Fitting an antibody Fv to a bacterial glutaredoxin

How can a binder cover oily side chains while satisfying the charged and polar groups scattered among them? That is the problem at this site on glutaredoxin from Salisediminibacterium, where loops and helices mix aromatic rings with lysines, serines and exposed backbone.

Target: MISEPITVYISKGCPYCEKVIAHLEEHDATFQVKNVSEDDDAFKEWKSINPMGTPLTVKGDRQVLGFSAEKLDALI

Starting Fv: VH: EVQLQESGAELVRPGTSVKMSCKAAGYSFTDYDIGWVKQRPGHGLEWIGDIDPYFGKTNYNEKFKGKATLTADTSSSTAYMQLSSLTSEDSALYYCARALSPGSSQLDYWGQGTLVTVSA VL: DIVMTQSPASLSASVGETVTITCRASENIYFQLTWYQQKQGKSPQLLVYNGEFLLEGVPSRFSGSGSGTQFSLKINSLQPEDFGSYYCQHNGGTPLTFGTGTKLEIK

Co-folded model of the target and the binder:
């Protein structure tokens, strides 16, 4: 079973985006960051998943909106 | 279901302070930020600031730094705003409102407003 | 601070008409705009978030569009309950400034 990639969708002026990224880095997670304000393809992806806010952390069918150490740890 | 109940109207004198409350019900209080908005008749809406009730982190509009102080009490699910050194410019209707979602700053559920009247 | 300018400041319309309210940002705010409705004597209510997304329960006759610095709120086939004030707000940084407002009155 191939592990699904983690993607963090961020936006300009996002107050919790840095906190999510720092948390994932501290736990040595592999992830990519996509900026939905500045990247049209990232915006289309995010819109299809959950356009209610950022940061949105996605792994397969699972998602975490905002910052929750417990919920983020469950993805790692 | 989600409800924000603000404290009653205040009639106060210049130079004093006032502290108003915003009691939340129907949701997990610590999961959503609380924003505060000022409305004066004919002046539209001004964002004062917001608070993350879980971490106690605050963001203020620079115009309101030193004027407004935002706090939260998680045990009573209540957010507070204190206004200091009151002047006639502080006479307004003050709303608290809950963020639309975790990680957002759009304001979905609004309280009924607290009217503050500053009178000599 | 990002200045949000709404046009028109006031508008008279009849039930059944279609109206458009505009909001202009002084700098690029991407999609990060919210529309609120405030009926006389009531608290504001969120209509549209992130430029185009309708909050659940908001009638489909409302639609938001635009990006960058130019945004619009369109109301098709006005109903009596649609009269009141409309405000935009950007959500892309501190401070979260509101637009100047548009008062929609019955003709």
């Amino acid at each position: 079973m191939i592990s699904e990639p983690i993607t963090v969708y961020i936006s300009k002026g996002c107050p919790y985006c840095e906190k999510v990224i720092a948390h994932l880095e501290e736990h040595d997670a592999t992830f990519q960051v996509k900026n939905v304000s500045e990247d049209d393809d990232a915006f289309k992806e995010w819109k299809s998943i959950n356009p209610m806010g950022t940061p949105l952390t996605v792994k397969g069918d699972r998602q975490v909106l905002g910052f929750s150490a417990e919920k983020l740890d469950a993805l790692i | 279901e989600v409800q924000l109940q603000e404290s009653g109207a205040e009639l106060v004198r210049p130079g004093t302070s006032v502290k108003m409350s915003c009691k939340a019900a129907g949701y997990s209080f610590t999961d959503y930020d609380i924003g505060w908005v000022k409305q004066r008749p004919g002046h539209g809406l001004e964002w004062i600031g917001d608070i993350d009730p879980y971490f106690g982190k605050t963001n203020y509009n620079e115009k309101f730094k030193g004027k407004a102080t935002l706090t939260a009490d998680t045990s009573s699910s209540t957010a507070y705003m204190q206004l200091s050194s009151l002047t006639s410019e502080d006479s307004a209707l003050y709303y608290c409102a809950r963020a639309l979602s975790p990680g957002s700053s759009q304001l979905d559920y609004w309280g009924q407003g607290t009217l503050v009247t500053v009178s000599a | 601070d990002i200045v949000m300018t709404q046009s028109p400041a006031s508008l008279s319309a009849s039930v059944g008409e279609t109206v458009t309210i505009t909001c202009r940002a002084s700098e690029n705010i991407y999609f990060q705009l919210t529309w609120y409705q405030q009926k006389q004597g009531k608290s504001p209510q969120l209509l549209v978030y992130n430029g185009e997304f309708l909050l659940e329960g908001v009638p489909s006759r409302f639609s938001g569009s635009g990006s960058g610095t130019q945004f619009s709120l369109k109301i098709n086939s006005l109903q009596p309950e649609d009269f009141g004030s409309y405000y935009c707000q950007h959500n892309g940084g501190t401070p979260l400034t509101f637009g100047t407002g548009t008062k929609l009155e019955i003709k």

Every structure and effect here comes from computation, and none has been confirmed by experiment. Residues marked HC or LC belong to the antibody's heavy or light chain, and unmarked ones to the target. Numbering runs sequentially along each chain, without an antibody convention. Each candidate is built from and compared with the reference, the best design so far.

1. LC Tyr30 lies against Lys12, Ser37 and Glu38, LC Tyr49 meets Met52, and LC Gly93 grazes Gly13. Is predicted binding impaired by LC Y30R/Y49Q/G93Q? Yes, severely. No reliable pose emerges. Replacing both rings with polar side chains may sacrifice needed packing, but the substitutions cannot be judged separately.

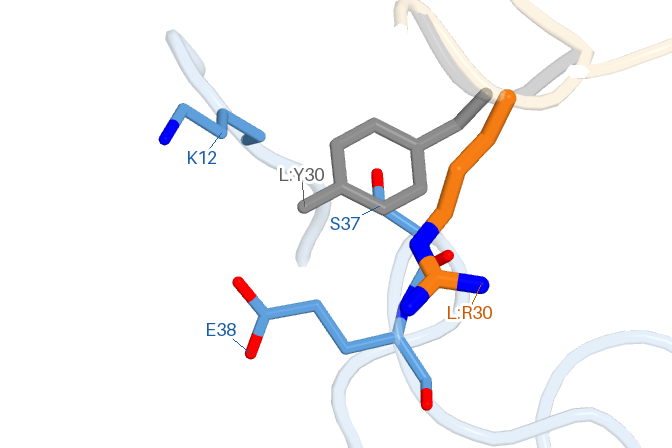
LC Y30R overlaid on the reference pose near Lys12, Ser37 and Glu38, with the old side chain gray, the new one orange and target residues blue. Dashes in these pictures mark polar contacts in a single prediction; the text goes by what most predictions agree on, which may be fewer bonds.

2. LC Phe31, in CDR-L1, nestles against Val36, Ser37, Phe43 and Trp46. Would you expect LC F31L to loosen the binder's hold? Yes, the modelled hold loosens greatly, and the complex cannot be placed with confidence. Leucine is hydrophobic too, so this patch probably needs the size and flat shape of a ring.

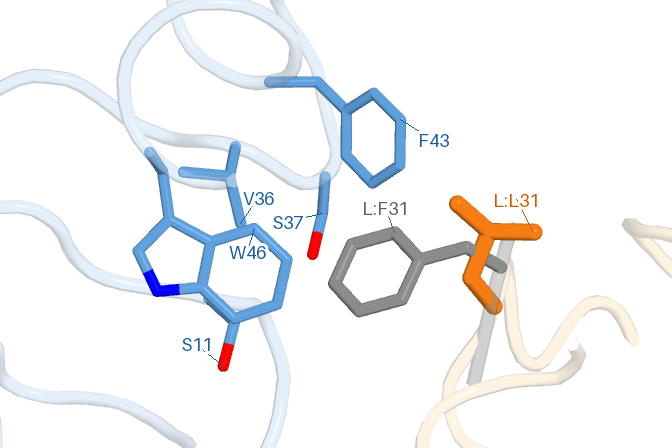
LC F31L beside Val36, Ser37, Phe43 and Trp46.

3. HC Phe55 touches Lys19 and Phe67, HC Pro102 touches Leu65, and LC Phe31 occupies its aromatic patch. Assume HC F55V/P102W and LC F31K were introduced. Is binding predicted to drop? Yes, steeply, again without a dependable pose. Lysine seems ill suited to that oily patch, though the HC substitutions may share the blame.

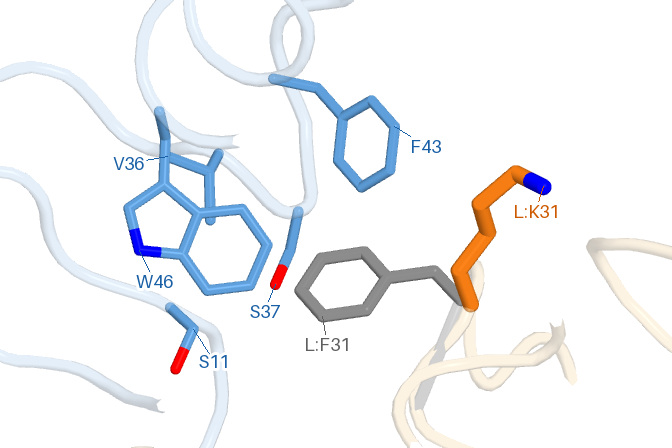
LC F31K overlaid on the reference pose near Val36, Phe43 and Trp46.

4. HC Asp33 hydrogen-bonds to Tyr16, LC Gln32 bonds to Ser37 and the Lys12 backbone, and LC Gly92 brushes Lys12 and Gly13. Does HC D33F with LC Q32K/G92V represent an improvement in predicted binding? Yes, and it becomes the reference. HC Phe33 rests on Pro15 and Tyr16, while LC Lys32 keeps the backbone bond and exchanges Ser37 for Ser11. LC Val92 remains peripheral. HC Phe55 also reaches Tyr16, and LC Tyr30 leaves Glu38. Better coverage of Tyr16 may help, but no substitution can claim sole credit.

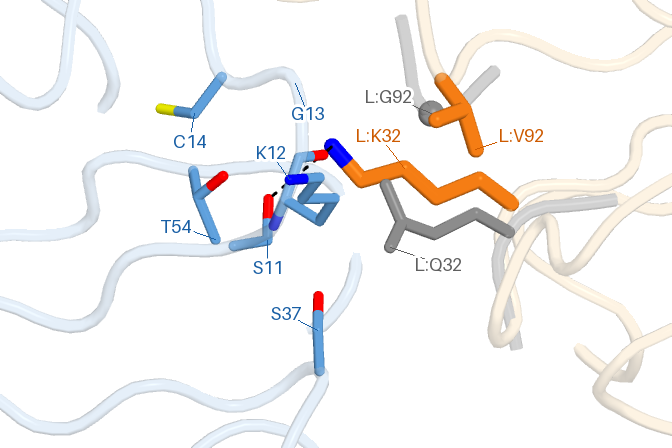
LC Q32K/G92V with Ser11, Lys12, Gly13 and Ser37.

5. HC Tyr54, in CDR-H2, has no lasting contact with the target. Can I order HC Y54Q without worrying about losing binding? By the prediction, yes: binding should improve, and the substitution is kept. HC Gln54 hydrogen-bonds to Tyr16, and LC Phe31 adds Ser11. The flexible amide apparently finds a partner that the ring misses in this setting.

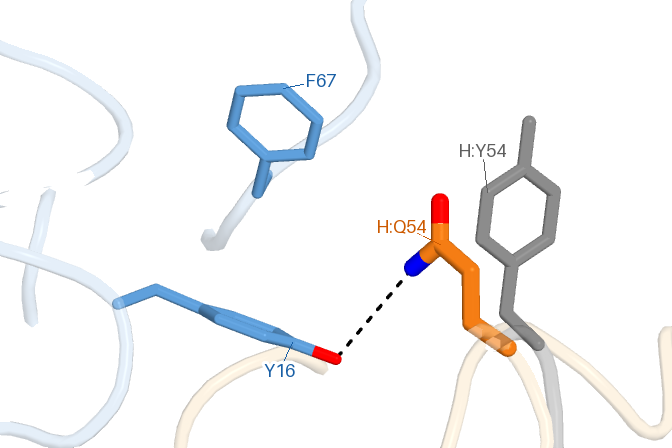
HC Y54Q beside Tyr16 and Phe67.

6. HC Asp52 bonds to and leans on Tyr16, and HC Ser101 touches Met52 and bonds to its backbone. HC Gly103 skims Pro15, Tyr16, Thr54 and Gly66. Is modelled binding impaired by HC D52N/S101I/G103S? Yes, heavily. HC Asn52 keeps the Tyr16 bond, but HC Ile101 spreads over Met52, Gly53 and Leu65 without the backbone bond. HC Ser103 presses on Tyr16, while HC Phe33 loses Pro15 and HC Phe55 loses Tyr16 and Lys19. Added bulk in CDR-H3 may displace those rings.

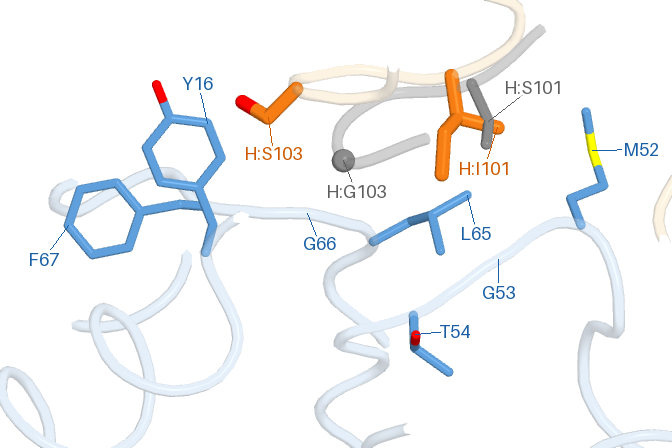
HC S101I/G103S among Tyr16, Met52, Gly53 and Leu65.

7. LC Leu55, in CDR-L2, makes no regular target contact. Would you expect LC L55F to loosen the hold? No, the computed hold is essentially unchanged, and the reference stays. The ring also fails to engage the target, which likely explains the indifference.

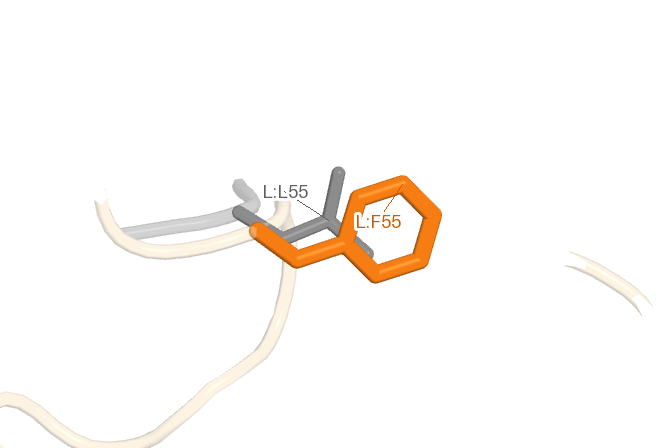
LC L55F, with no target residue near enough to draw.

8. HC Pro53, in CDR-H2, has no consistent target partner. Assume HC P53I were introduced. Is binding predicted to drop? No, it is predicted to rise, making this the reference. Isoleucine finds no partner either, but HC Gln54 now bonds to the Phe67 backbone, while HC Ser101 loses its packing against Met52. Removing proline's constraint may let the loop settle differently.

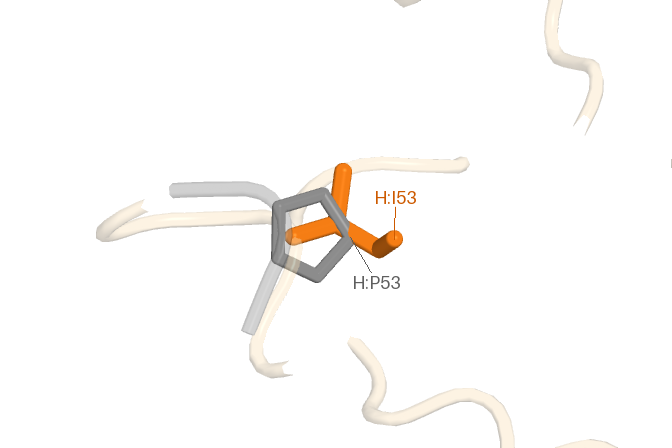
HC P53I, with no target residue within drawing range.

9. HC Pro102, in CDR-H3, sits against Leu65. Does HC P102Y represent an improvement in predicted binding? No, it is a large regression. The tyrosine meets Tyr16 instead, and both HC Gln54 and HC Phe55 lose Phe67. A big ring here seems to disturb the neighboring loop's fit.

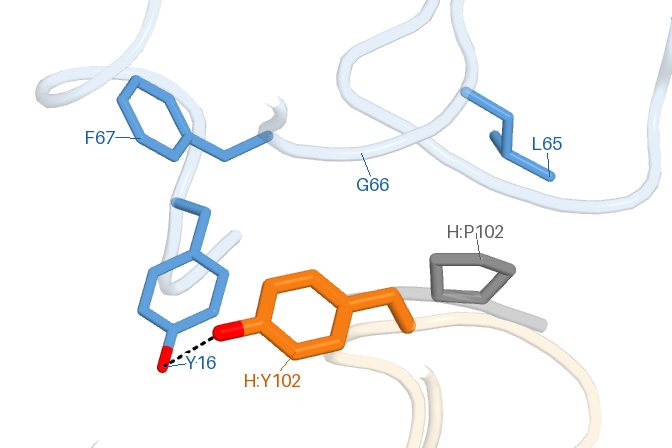
HC P102Y near Tyr16, Leu65 and Phe67.

10. HC Gln54 bonds to the Phe67 backbone, LC Lys32 bonds to Ser11 and the Lys12 backbone, and LC Asn91 has no settled contact. Can I safely order HC Q54Y with LC K32E/N91T? No, binding is expected to drop. HC Tyr54 lies against Phe67 and HC Ser101 regains its Met52 packing, but LC Glu32 only grazes Ser11, Lys12 and Ser37. LC Thr91 stays unengaged. Glutamate cannot donate hydrogen bonds as lysine does, a plausible but unisolated cause.

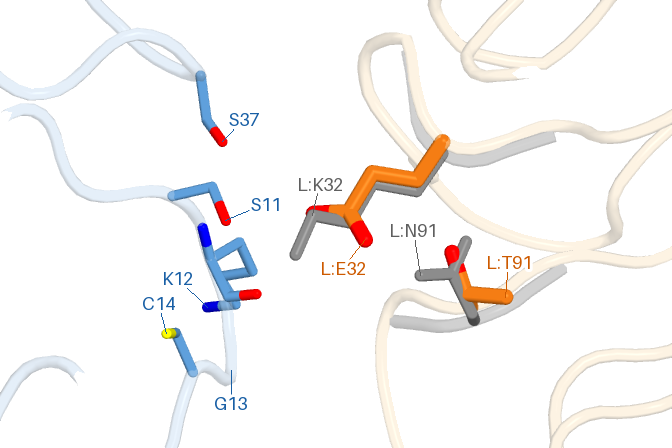
LC K32E/N91T near Ser11, Lys12 and Ser37.

11. HC Phe33 covers Pro15 and Tyr16, HC Gln54 holds the Phe67 backbone, and LC Lys32 holds Ser11 and Lys12. Is predicted binding impaired by HC F33D/Q54Y with LC K32F? Yes, drastically, leaving no trustworthy pose. Both HC substitutions restore starting residues, so suspicion falls on LC Phe32, whose ring cannot supply those hydrogen bonds. The combination could also be responsible.

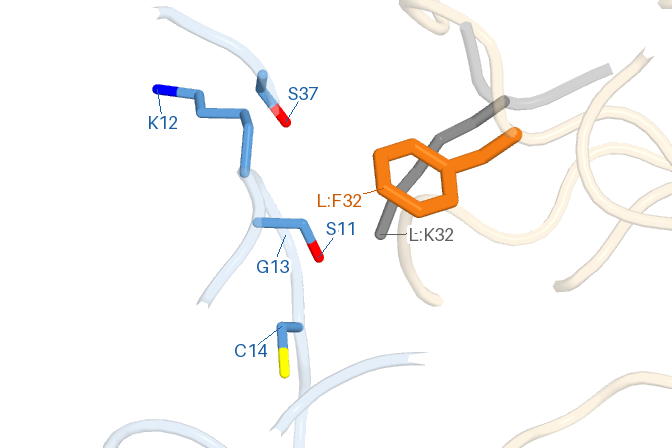
LC K32F beside Ser11, Lys12 and Ser37.

12. LC Tyr30 touches Lys12 and Ser37, while LC Phe31 contacts Ser11, Val36, Ser37, Phe43 and Trp46. Would you expect LC Y30R/F31Y to loosen the hold? Yes, markedly so in the model. LC Arg30 bonds to the Ser37 backbone but gives up Lys12. LC Tyr31 loses both serines, and LC Phe53 slips off Phe43. The added hydroxyl may fit poorly, or the lost ring next door may matter.

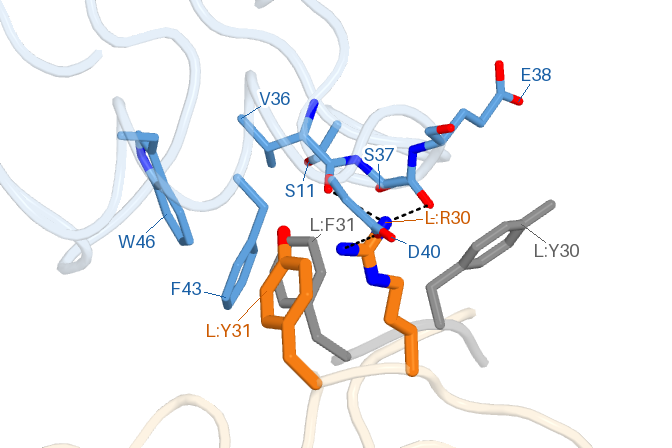
LC Y30R/F31Y with Val36, Ser37, Phe43 and Trp46.

13. HC Lys57, in CDR-H2, forms no persistent target contact. Assume HC K57E were introduced. Is binding predicted to drop? No, it should stay about level, so the reference stands. The glutamate forms a salt bridge with Lys19, but the cost of shedding water may cancel the attraction.

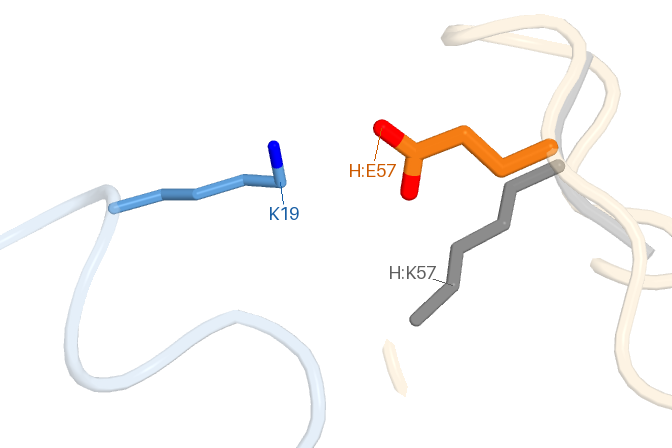
HC K57E beside Lys19.

14. HC Gly103 lightly brushes Pro15, Tyr16 and Thr54. Does HC G103F represent an improvement in computed binding? No, it is a major setback. The ring reaches Tyr16, Gly66 and Phe67, yet HC Phe33 loses Pro15 and HC Gln54 loses its backbone bond. The Pro15 contact also vanishes in the candidate with serine here, suggesting little room for a side chain.

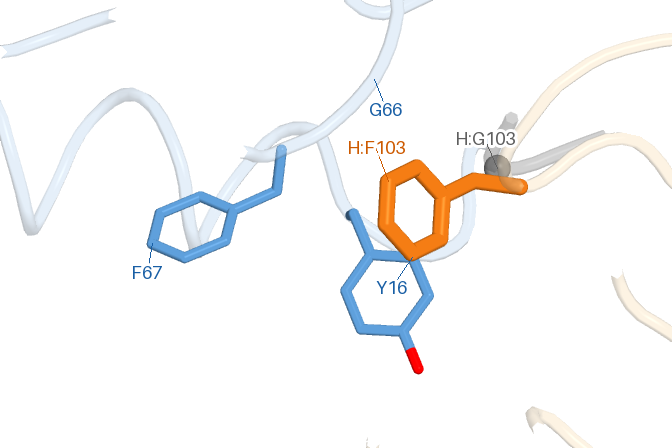
HC G103F among Tyr16, Gly66 and Phe67.

15. HC Ser101 bonds to the Met52 backbone, LC Tyr49 touches Met52, and LC Phe53 spans Phe43, Lys47 and Pro51. Can I order HC S101L with LC Y49F/F53L without risking binding? No, a sharp fall is predicted. HC Leu101 and LC Phe49 both touch Met52, but the serine's bond is gone and LC Leu53 retains only Pro51. LC Asn50 gains a Met52 backbone bond, while HC Gln54 loses its Phe67 bond, HC Leu100 loses Met52 and LC Phe31 loses Ser37. The damage probably has several sources.

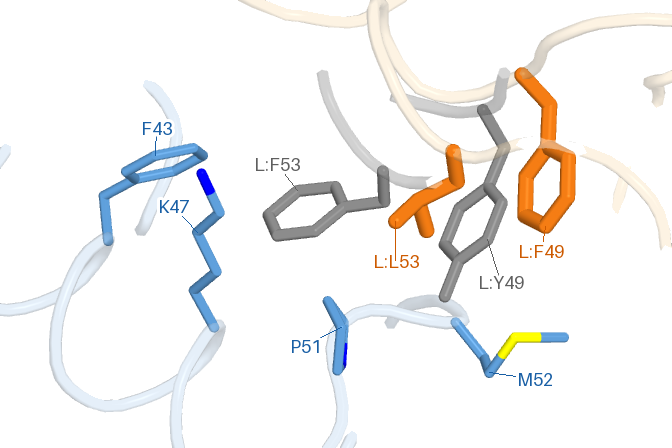
LC Y49F/F53L with Phe43, Lys47, Pro51 and Met52.

16. HC Ser105 and HC Asp108, both in CDR-H3, lack stable target contacts. Is predicted binding impaired by HC S105V/D108A? Not at all; it is enhanced, and this candidate becomes the reference. HC Val105 just reaches Pro15, HC Ala108 remains unengaged, and HC Ser101 fits against Met52 again. These modest changes hardly explain the gain, which may reflect loop shape.

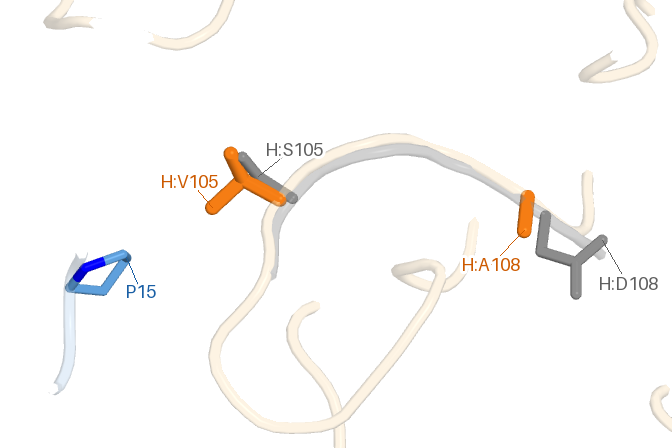
HC S105V/D108A near Pro15.

17. HC Gln54 bonds to the Phe67 backbone. Would you expect HC Q54Y alone to loosen the hold? No, the predicted hold is about the same, and glutamine stays. Tyrosine now rests against Phe67, perhaps offsetting the lost bond. Its value thus seems to depend on the surrounding loops, and the losses in candidates 10 and 11 more likely stem from their other substitutions.

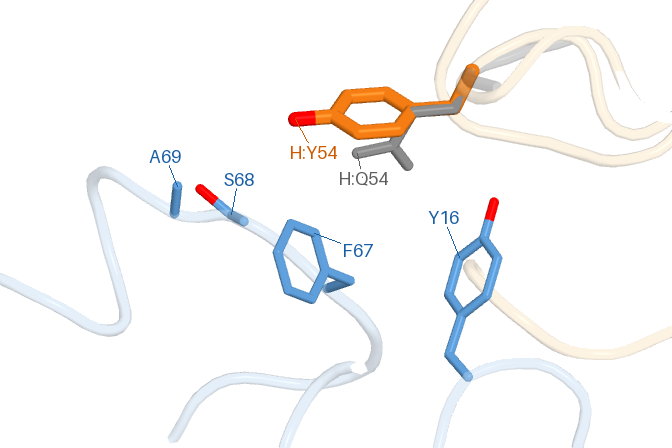
HC Q54Y near Tyr16, Phe67, Ser68 and Ala69.

The best design overall is candidate 16, carrying HC D33F/P53I/Y54Q/S105V/D108A and LC Q32K/G92V. It has a confidently modelled interface and is predicted to bind far better than the start.

Final Fv: VH: EVQLQESGAELVRPGTSVKMSCKAAGYSFTDYFIGWVKQRPGHGLEWIGDIDIQFGKTNYNEKFKGKATLTADTSSSTAYMQLSSLTSEDSALYYCARALSPGSVQLAYWGQGTLVTVSA VL: DIVMTQSPASLSASVGETVTITCRASENIYFKLTWYQQKQGKSPQLLVYNGEFLLEGVPSRFSGSGSGTQFSLKINSLQPEDFGSYYCQHNVGTPLTFGTGTKLEIK

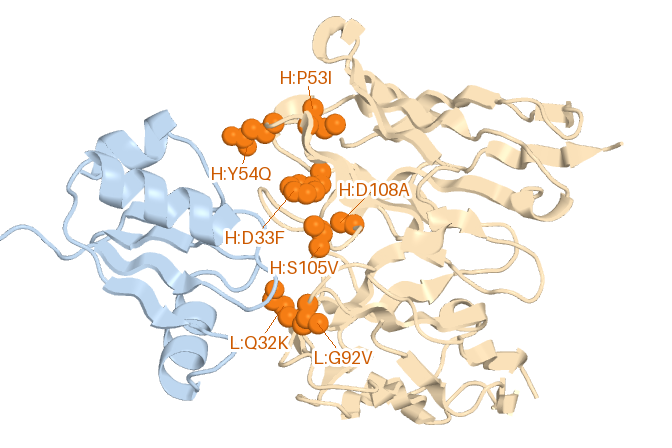
The final complex, with the target pale blue, the binder pale orange and side chains that differ from the start as orange spheres.

What does this target want from a binder? The predictions favor aromatic coverage of two patches: LC Phe31 and LC Phe53 around Phe43 and Trp46, and HC Phe33 and HC Phe55 around Pro15, Tyr16 and Phe67. Of these rings, only LC Phe31 is tested alone. Between the patches, HC Leu100 and LC Tyr49 cover Met52, and LC Tyr30 flanks Lys12 and Ser37.

The favored designs also pair polar groups with specific partners: LC Lys32 with Ser11 and the Lys12 backbone, HC Ser101 with the Met52 backbone, LC Asn50 with the Pro51 backbone, HC Asp52 with Tyr16, and LC Glu52 with Lys47. HC position 54 accepts glutamine or tyrosine in the final setting, where isoleucine precedes it.

The predictions argue for keeping HC Pro102 and HC Gly103 compact. They discourage large rings there, replacing LC Phe31, and, less conclusively, removing the hydrogen-bond donors at LC 32 and HC 101. A new contact is not enough if it costs the neighboring residues theirs.